Reshaping a minibinder against a Kocuria NUDIX protein

The target was a NUDIX domain-containing protein from Kocuria. Its site combined strands bearing aromatic and aliphatic side chains, several loops and an acidic helical stretch.

Target sequence: MATRAGAYAVVVEDGKILLSRWVPRNPAMQPSWTLPGGGMEAREQPEDTAVREVFEETGYTVELQELLGVSSFYIDAERRVTPGDGLLHALRVVYRARVTGGSLTPEVDGSSDDARWIPIADLHQYPHLDLVEVGLTMAGLEVNA

Starting binder, 68 residues in three helices: MYVEFKSDEHYQKFLDLLEEALMALTQEEQEKYIKEVIKYLRENADTEEYSDKELKSYASAYMQYEFG

Here is the predicted structure of the unmutated complex.
Amino acid sequence: MATRAGAYAVVVEDGKILLSRWVPRNPAMQPSWTLPGGGMEAREQPEDTAVREVFEETGYTVELQELLGVSSFYIDAERRVTPGDGLLHALRVVYRARVTGGSLTPEVDGSSDDARWIPIADLHQYPHLDLVEVGLTMAGLEVNA
Amino acid sequence: MYVEFKSDEHYQKFLDLLEEALMALTQEEQEKYIKEVIKYLRENADTEEYSDKELKSYASAYMQYEFG
Repeated sequence: MATRAGAYAVVVEDGKILLSRWVPRNPAMQPSWTLPGGGMEAREQPEDTAVREVFEETGYTVELQELLGVSSFYIDAERRVTPGDGLLHALRVVYRARVTGGSLTPEVDGSSDDARWIPIADLHQYPHLDLVEVGLTMAGLEVNA
Repeated sequence: MYVEFKSDEHYQKFLDLLEEALMALTQEEQEKYIKEVIKYLRENADTEEYSDKELKSYASAYMQYEFG
């Protein structure tokens, strides 16, 4: 079993949430909006990861204000090249954060290709991963369904 | 959270539905395929202990980690 830990940020200003657009490996698939964030690198704490990934994906420097929650899933990885690898444990740490510097500058040559402030009321118009909804719920912000 | 599939064929169909969700051009279409994924999971895997909301989150996480 392998564990992949990631850290993500919920940044909300004036009824808009800061999102990045995740790009699947297969170019035939459509990008999806998600919370800025990503996998922890060696010697990082989850807080380091969240700040670094927000900057990389959006161009903003953020201050983390609180831990909102942690979620995890076990994903079957039997289709890996090495048979019998079993499970992937996906662990996701979610923070509330606010912008303290920088300017909106989407990532180049990475796993995301765009970054935007999206009105929470308009989320239904943007294909997005459920992590956005999870993050908003953790932050106590309702999305009209 | 972990969903155990009954066979390799059930697992493959689940992945096929997730791929269709990622081909969707609109959130409305993606949600339609996610609902089909949830229905498929209910019919073909042990999901009794999980809500539809939890299954939606599971499917979405699967898309990210399997196809990311």

Every structure and binding effect described here was predicted by computation, not measured. Replacements were always made in the binder.

Round 1 replaced M to L at position 1, Y to L at 2, Q to E at 30 and M to W at 63. Binder M1 had paired backbones with target Y74, and Y2 had rested on target Y74, D76 and L87; the others made little contact. The variant was predicted to perform far worse than the starting design. It could not be placed reliably, so contacts offered no explanation.

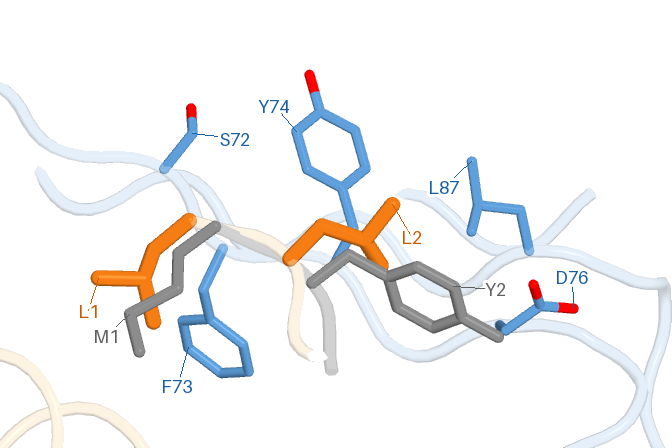
Replacements at positions 1 and 2 near target F73, Y74 and L87, with old side chains gray, new ones orange and target residues blue. In every panel, a dashed line is a polar contact in that particular model; the description keeps to bonds found in a majority of the models.

Round 2 tried M to K at position 23 and L to N at 25, where methionine had touched target A28 and M29, and leucine target Q30. Predicted affinity rose, making this the running best. Both new residues only grazed the target, suggesting that this rim suited polar side chains.

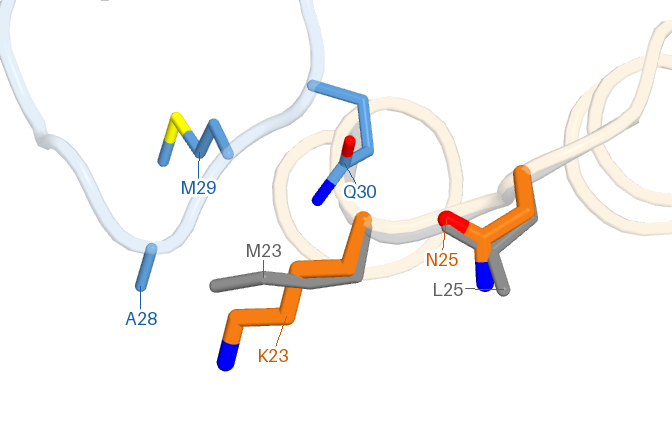
Replacements at positions 23 and 25 beside target A28, M29 and Q30.

Round 3 combined Y to R at position 2, N to K at 25 and Q to M at 64. The tyrosine had lain against target Y74 and L87, the asparagine had brushed target Q30, and the glutamine had hydrogen-bonded to target Y8. The set badly hurt computed binding. Binder R2 formed a salt bridge with target D76 and M64 packed against target Y8, but binder Y58 and Y62 lost hydrogen bonds to the target backbone, perhaps the greater cost.

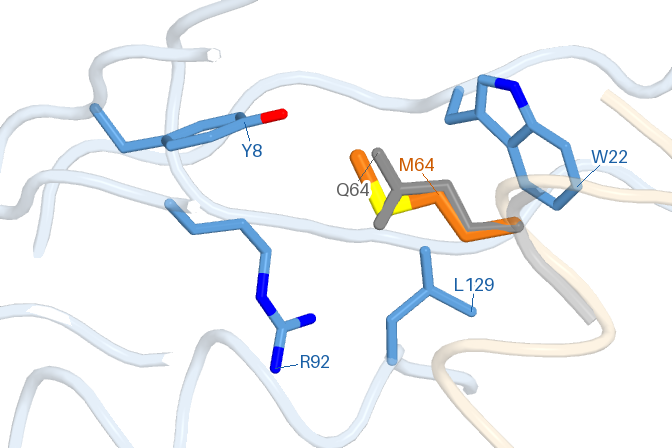
Q to M at position 64 near target Y8, W22 and L129.

Round 4 made K to E at position 53 and S to T at 60. The lysine had scarcely reached the target, while the serine had hydrogen-bonded to the backbone of target D130. As modeled, the pair greatly impaired binding. Binder T60 still touched target D130 but lost that bond, and E53 made no lasting contact. Negative charge near an acidic patch may also have hurt.

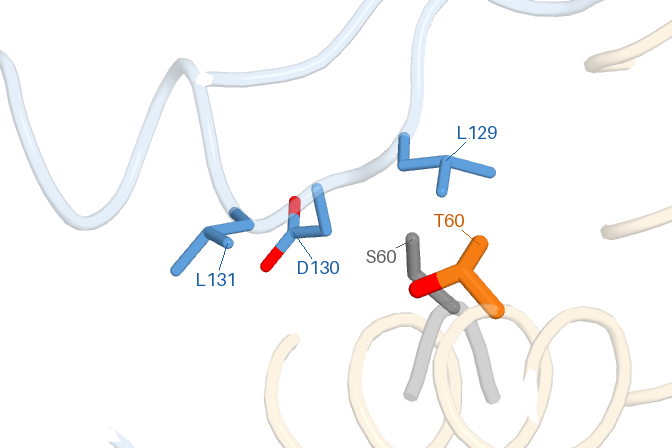
S to T at position 60 beside target L129, D130 and L131.

Round 5 tried L to S at position 22 and A to Q at 61. The leucine had contacted target W22, M29 and Q30, and the alanine target F73. The variant was predicted to perform on par with the running best and was not kept. The pose shifted: binder S22 retained only target M29, while Q61 gained a hydrogen bond to target R92, so gains may have offset losses.

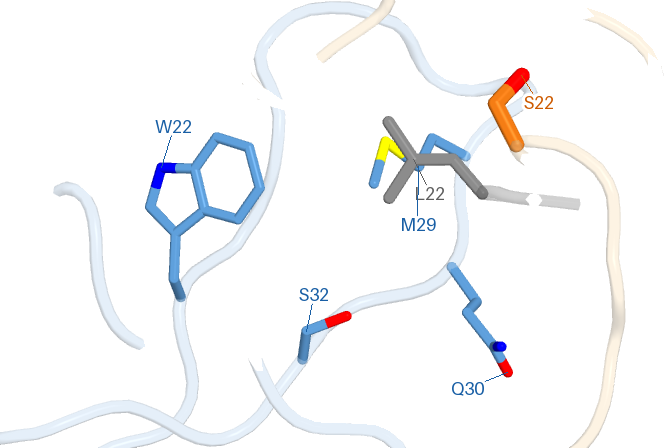
L to S at position 22 near target W22, M29 and Q30.

Round 6 combined Q to H at position 27, K to R at 53, Q to D at 64 and Y to F at 65. Binder Q27 and Q64 had hydrogen-bonded to target H128 and Y8 respectively, and Y65 had covered target I75, L88 and A90. Predicted affinity fell sharply. Binder R53 formed a salt bridge with target D130, but both glutamine bonds vanished and F65 moved toward target R4 and F73. Any of these disruptions could have outweighed the bridge.

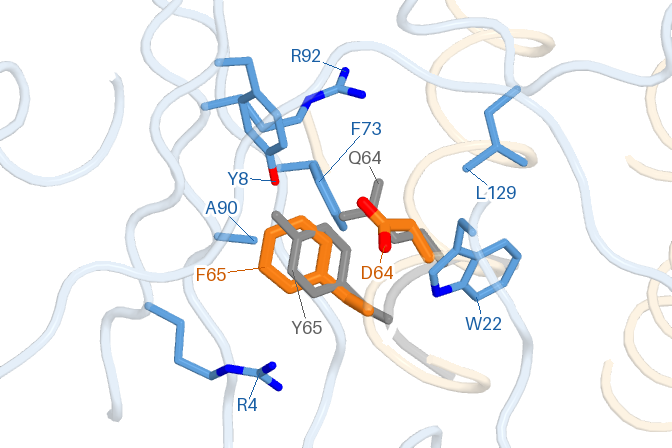
Replacements at positions 64 and 65 among target R4, Y8, F73 and L129.

Round 7 made D to K at position 8, Y to L at 11 and K to R at 53. The aspartate and tyrosine had both engaged target R79, whereas the lysine had hardly touched anything. The set helped computed binding and became the running best. Binder K8 and L11 made only light contact, but R53 paired with target D130, and binder K56 with target E133. Better charge matching was a plausible cause, though no replacement was tested alone.

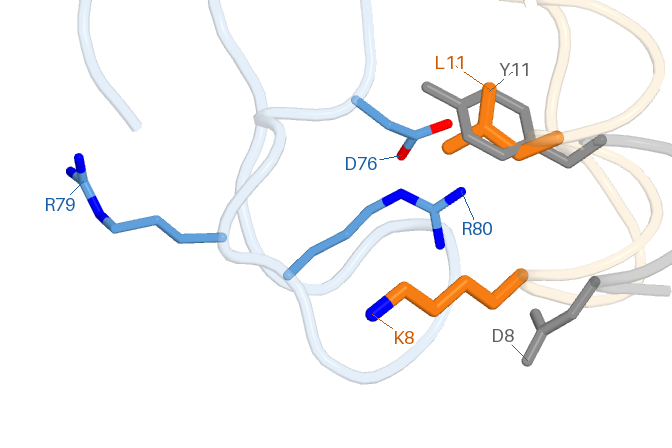
Replacements at positions 8 and 11 near target D76, R79 and R80.

Round 8 tried Y to I at position 2 and Y to V at 65. Binder Y2 had packed on target Y74 and L87 and hydrogen-bonded to target D76 and G84; Y65 had spanned target I75, L88, A90 and R92. In the model, binding appeared impaired. The isoleucine kept only target Y74, and the valine only target I75 and L88, probably because neither had a ring's reach.

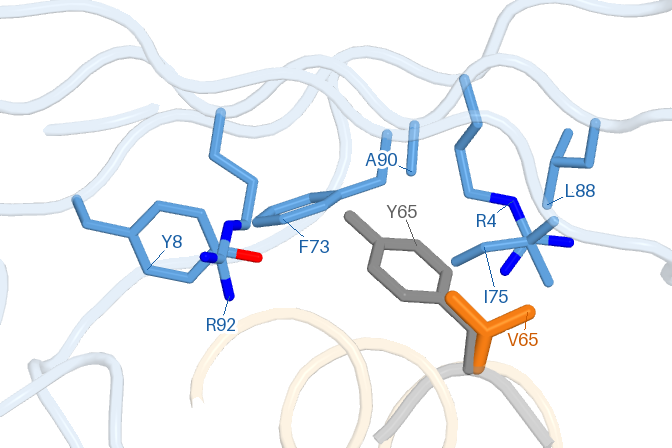
Y to V at position 65 near target I75, L88, A90 and R92.

Round 9 made L to M at position 11 and F to V at 67. The leucine had skimmed target D76, while the phenylalanine had touched target M29 and paired backbones with target R25. Predicted performance matched the running best, which stayed in place. Binder V67 largely let go, but M11 settled against target D76, possibly compensating.

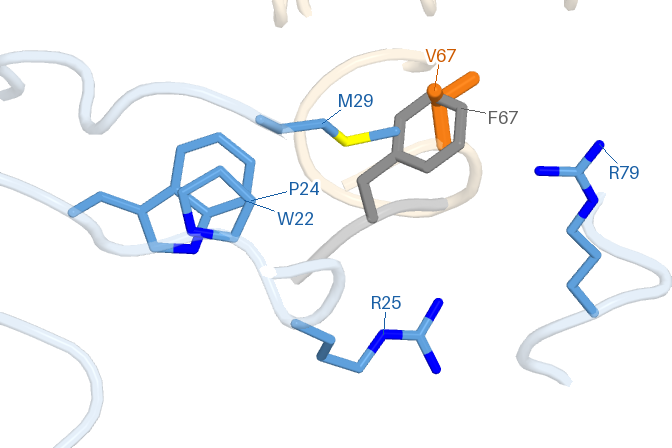
F to V at position 67 near target R25 and M29.

Round 10 combined Y to F at position 2, F to Y at 5 and L to M at 22. The old residues had, respectively, hydrogen-bonded to target D76 and G84, touched target P83, and leaned on target W22 and M29. Expected affinity dropped steeply. Binder M22 preserved the leucine's contacts, whereas F2 lost both hydrogen bonds and Y5 disengaged. That pointed toward the N-terminal replacements, perhaps the missing hydroxyl at position 2.

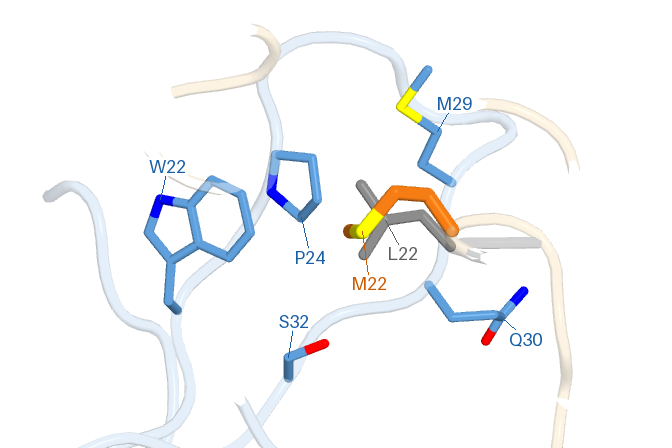
L to M at position 22 beside target W22, P24 and M29.

Round 11 made A to S at position 24, Q to L at 30, E to K at 36 and Q to H at 64. Only binder Q64 had been closely engaged, with target Y8 and L129. The combination helped predicted binding and became the running best. Binder H64 gave up the hydrogen bond to target Y8 and packed against target W22 and L129, while the other three made little or no contact. A ring may have suited that nonpolar surface, although its share of the gain was unknown.

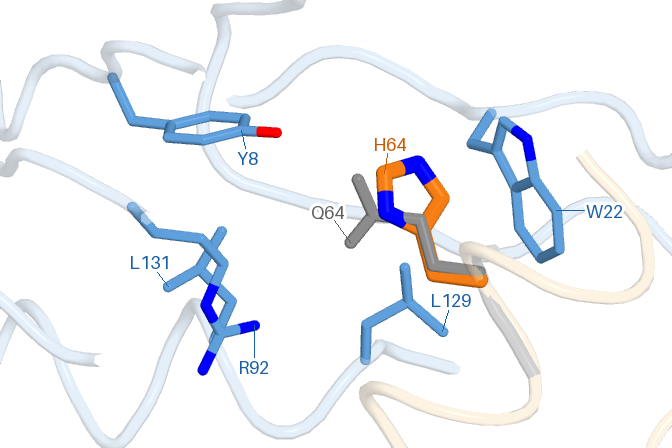
Q to H at position 64 among target Y8, W22 and L129.

Round 12 combined L to M at position 11, R to K at 53, K to L at 56 and A to P at 61. The leucine had touched target D76 and P83, the basic pair had bridged to target D130 and E133, and the alanine had met target F73. Modeled binding was severely impaired, and no dependable pose emerged. Proline may have disrupted the third helix, compounding the loss of a positive charge.

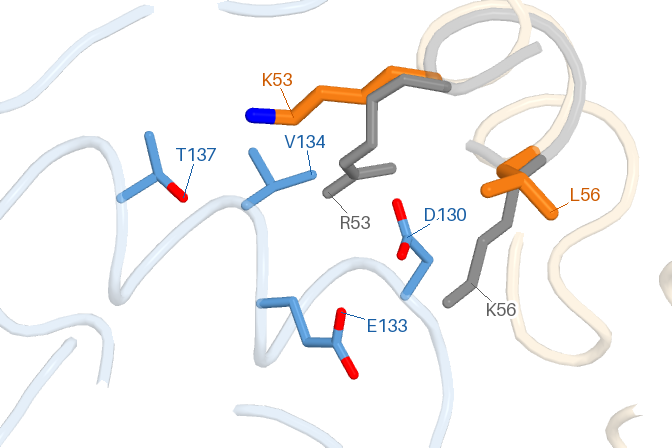
Replacements at positions 53 and 56 near target D130 and E133, with the variant laid onto the earlier pose.

Round 13 tried Y to L at position 2, A to V at 61, Y to V at 65 and F to T at 67. Their respective target partners had included Y74, F73, I75 and R25. The variant was predicted to perform worse than the running best. Binder L2 and T67 lacked their predecessors' hydrogen bonds, and V65 reached only target I75. Removing three aromatic residues probably thinned the interface.

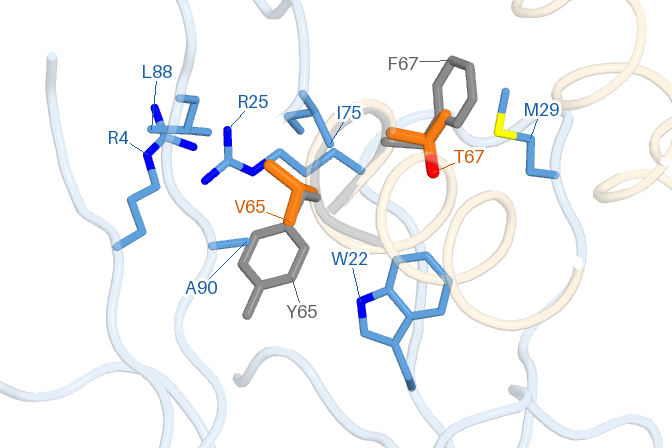
Replacements at positions 65 and 67 near target R25, M29, I75 and L88.

Round 14 made L to V at position 22 and S to E at 60. The leucine had engaged target W22, M29 and Q30, and the serine target D130. Computed affinity fell a long way. Binder V22 held only target M29. Binder E60 kept the hydrogen bond to the backbone of target D130 but set one acid beside another, so repulsion may have added to lost packing.

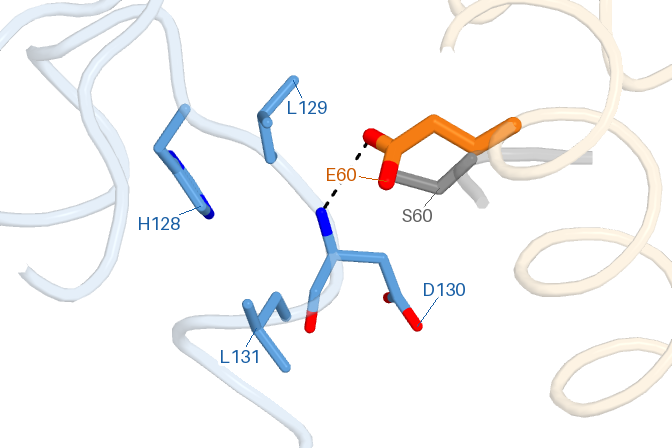
S to E at position 60 beside target L129 and D130.

Round 15 combined M to Y at position 1, Q to D at 27 and G to A at 68. The methionine had packed against target F73, the glutamine had hydrogen-bonded to target H128, and the glycine backbone to target R25. The set greatly hurt predicted binding. All three interactions disappeared, which likely mattered more than the new contact between binder A68 and target W22.

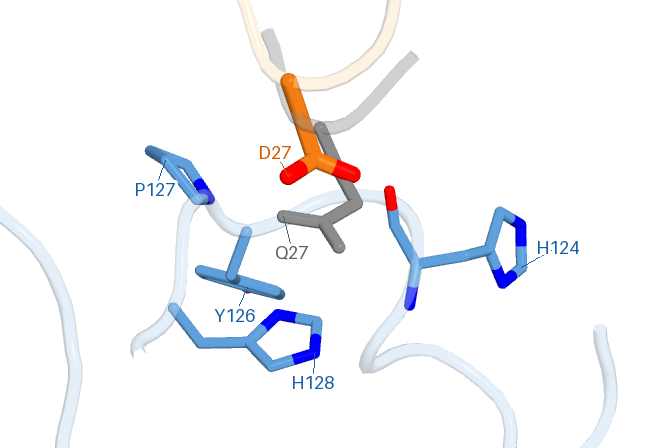
Q to D at position 27 near target H124, Y126, P127 and H128.

Round 16 tried Y to R at position 2, F to T at 5 and F to L at 67. Binder Y2 had bonded to target D76 and G84, F5 had grazed target P83, and F67 had held target R25 and M29. In the model, binding appeared much weaker. Binder R2 retained only target Y74, T5 met target R79, and L67 bonded to target N26 instead. Both ends of the binder seemed to lose their original grip.

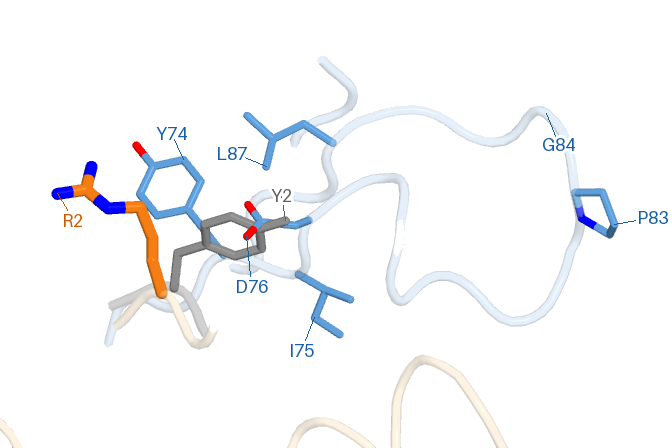
Y to R at position 2 near target Y74, D76, G84 and L87.

Round 17 paired Y to R at position 2 with F to M at 67, starting from those same contacts. The variant was predicted to perform far worse than the running best. Binder R2 lay against target Y74 and L87 without the tyrosine's hydrogen bonds, and M67 found no stable partner. Since valine at 67 had been tolerated in round 9, position 2 was the likelier cause.

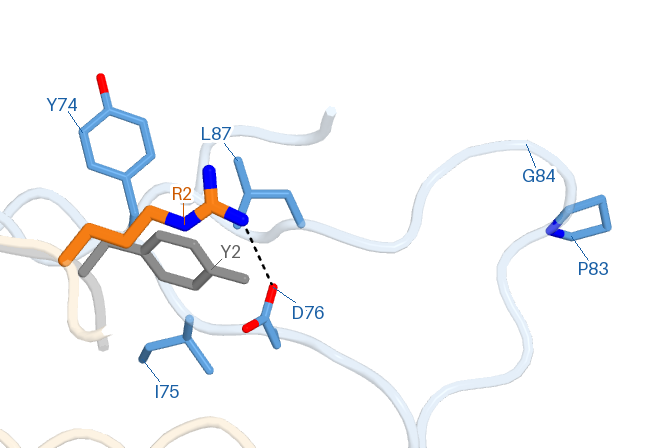
Y to R at position 2 beside target Y74, D76 and L87.

The overall best came from round 11 and carried the replacements of rounds 2, 7 and 11. It was predicted to bind far better than the start, with a confidently modeled interface.

Final sequence: MYVEFKSKEHLQKFLDLLEEALKSNTQEELEKYIKKVIKYLRENADTEEYSDRELKSYASAYMHYEFG

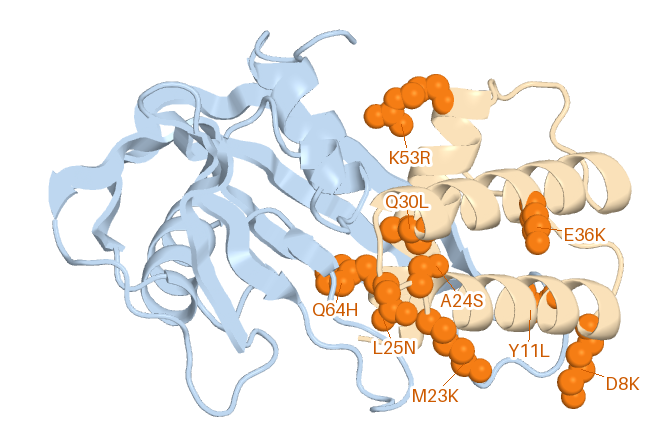
The final complex, with the target pale blue, the binder pale orange and side chains that differ from the start as orange spheres.

The predictions favored a binder that covered the target's strands with aromatic side chains. Binder Y2 combined packing on target Y74 and L87 with hydrogen bonds, Y58 and Y62 lay against target I75, and Y65 extended to target L88 and A90. Every variant replacing Y2 or Y65 fared worse, though always alongside other replacements. Binder M1 and A61 added packing on target F73.

Facing target D130 and E133, the predictions favored positive residues at binder positions 53 and 56 and a small hydrogen-bonding serine at 60. They also favored keeping H64 and L22 against target W22, and Q27 bonded to target H128, while rim positions 23 and 25 accepted polar residues. They argued against acids near the target's acidic patch, proline within the third helix, and smaller side chains in place of the tyrosines at 2 and 65.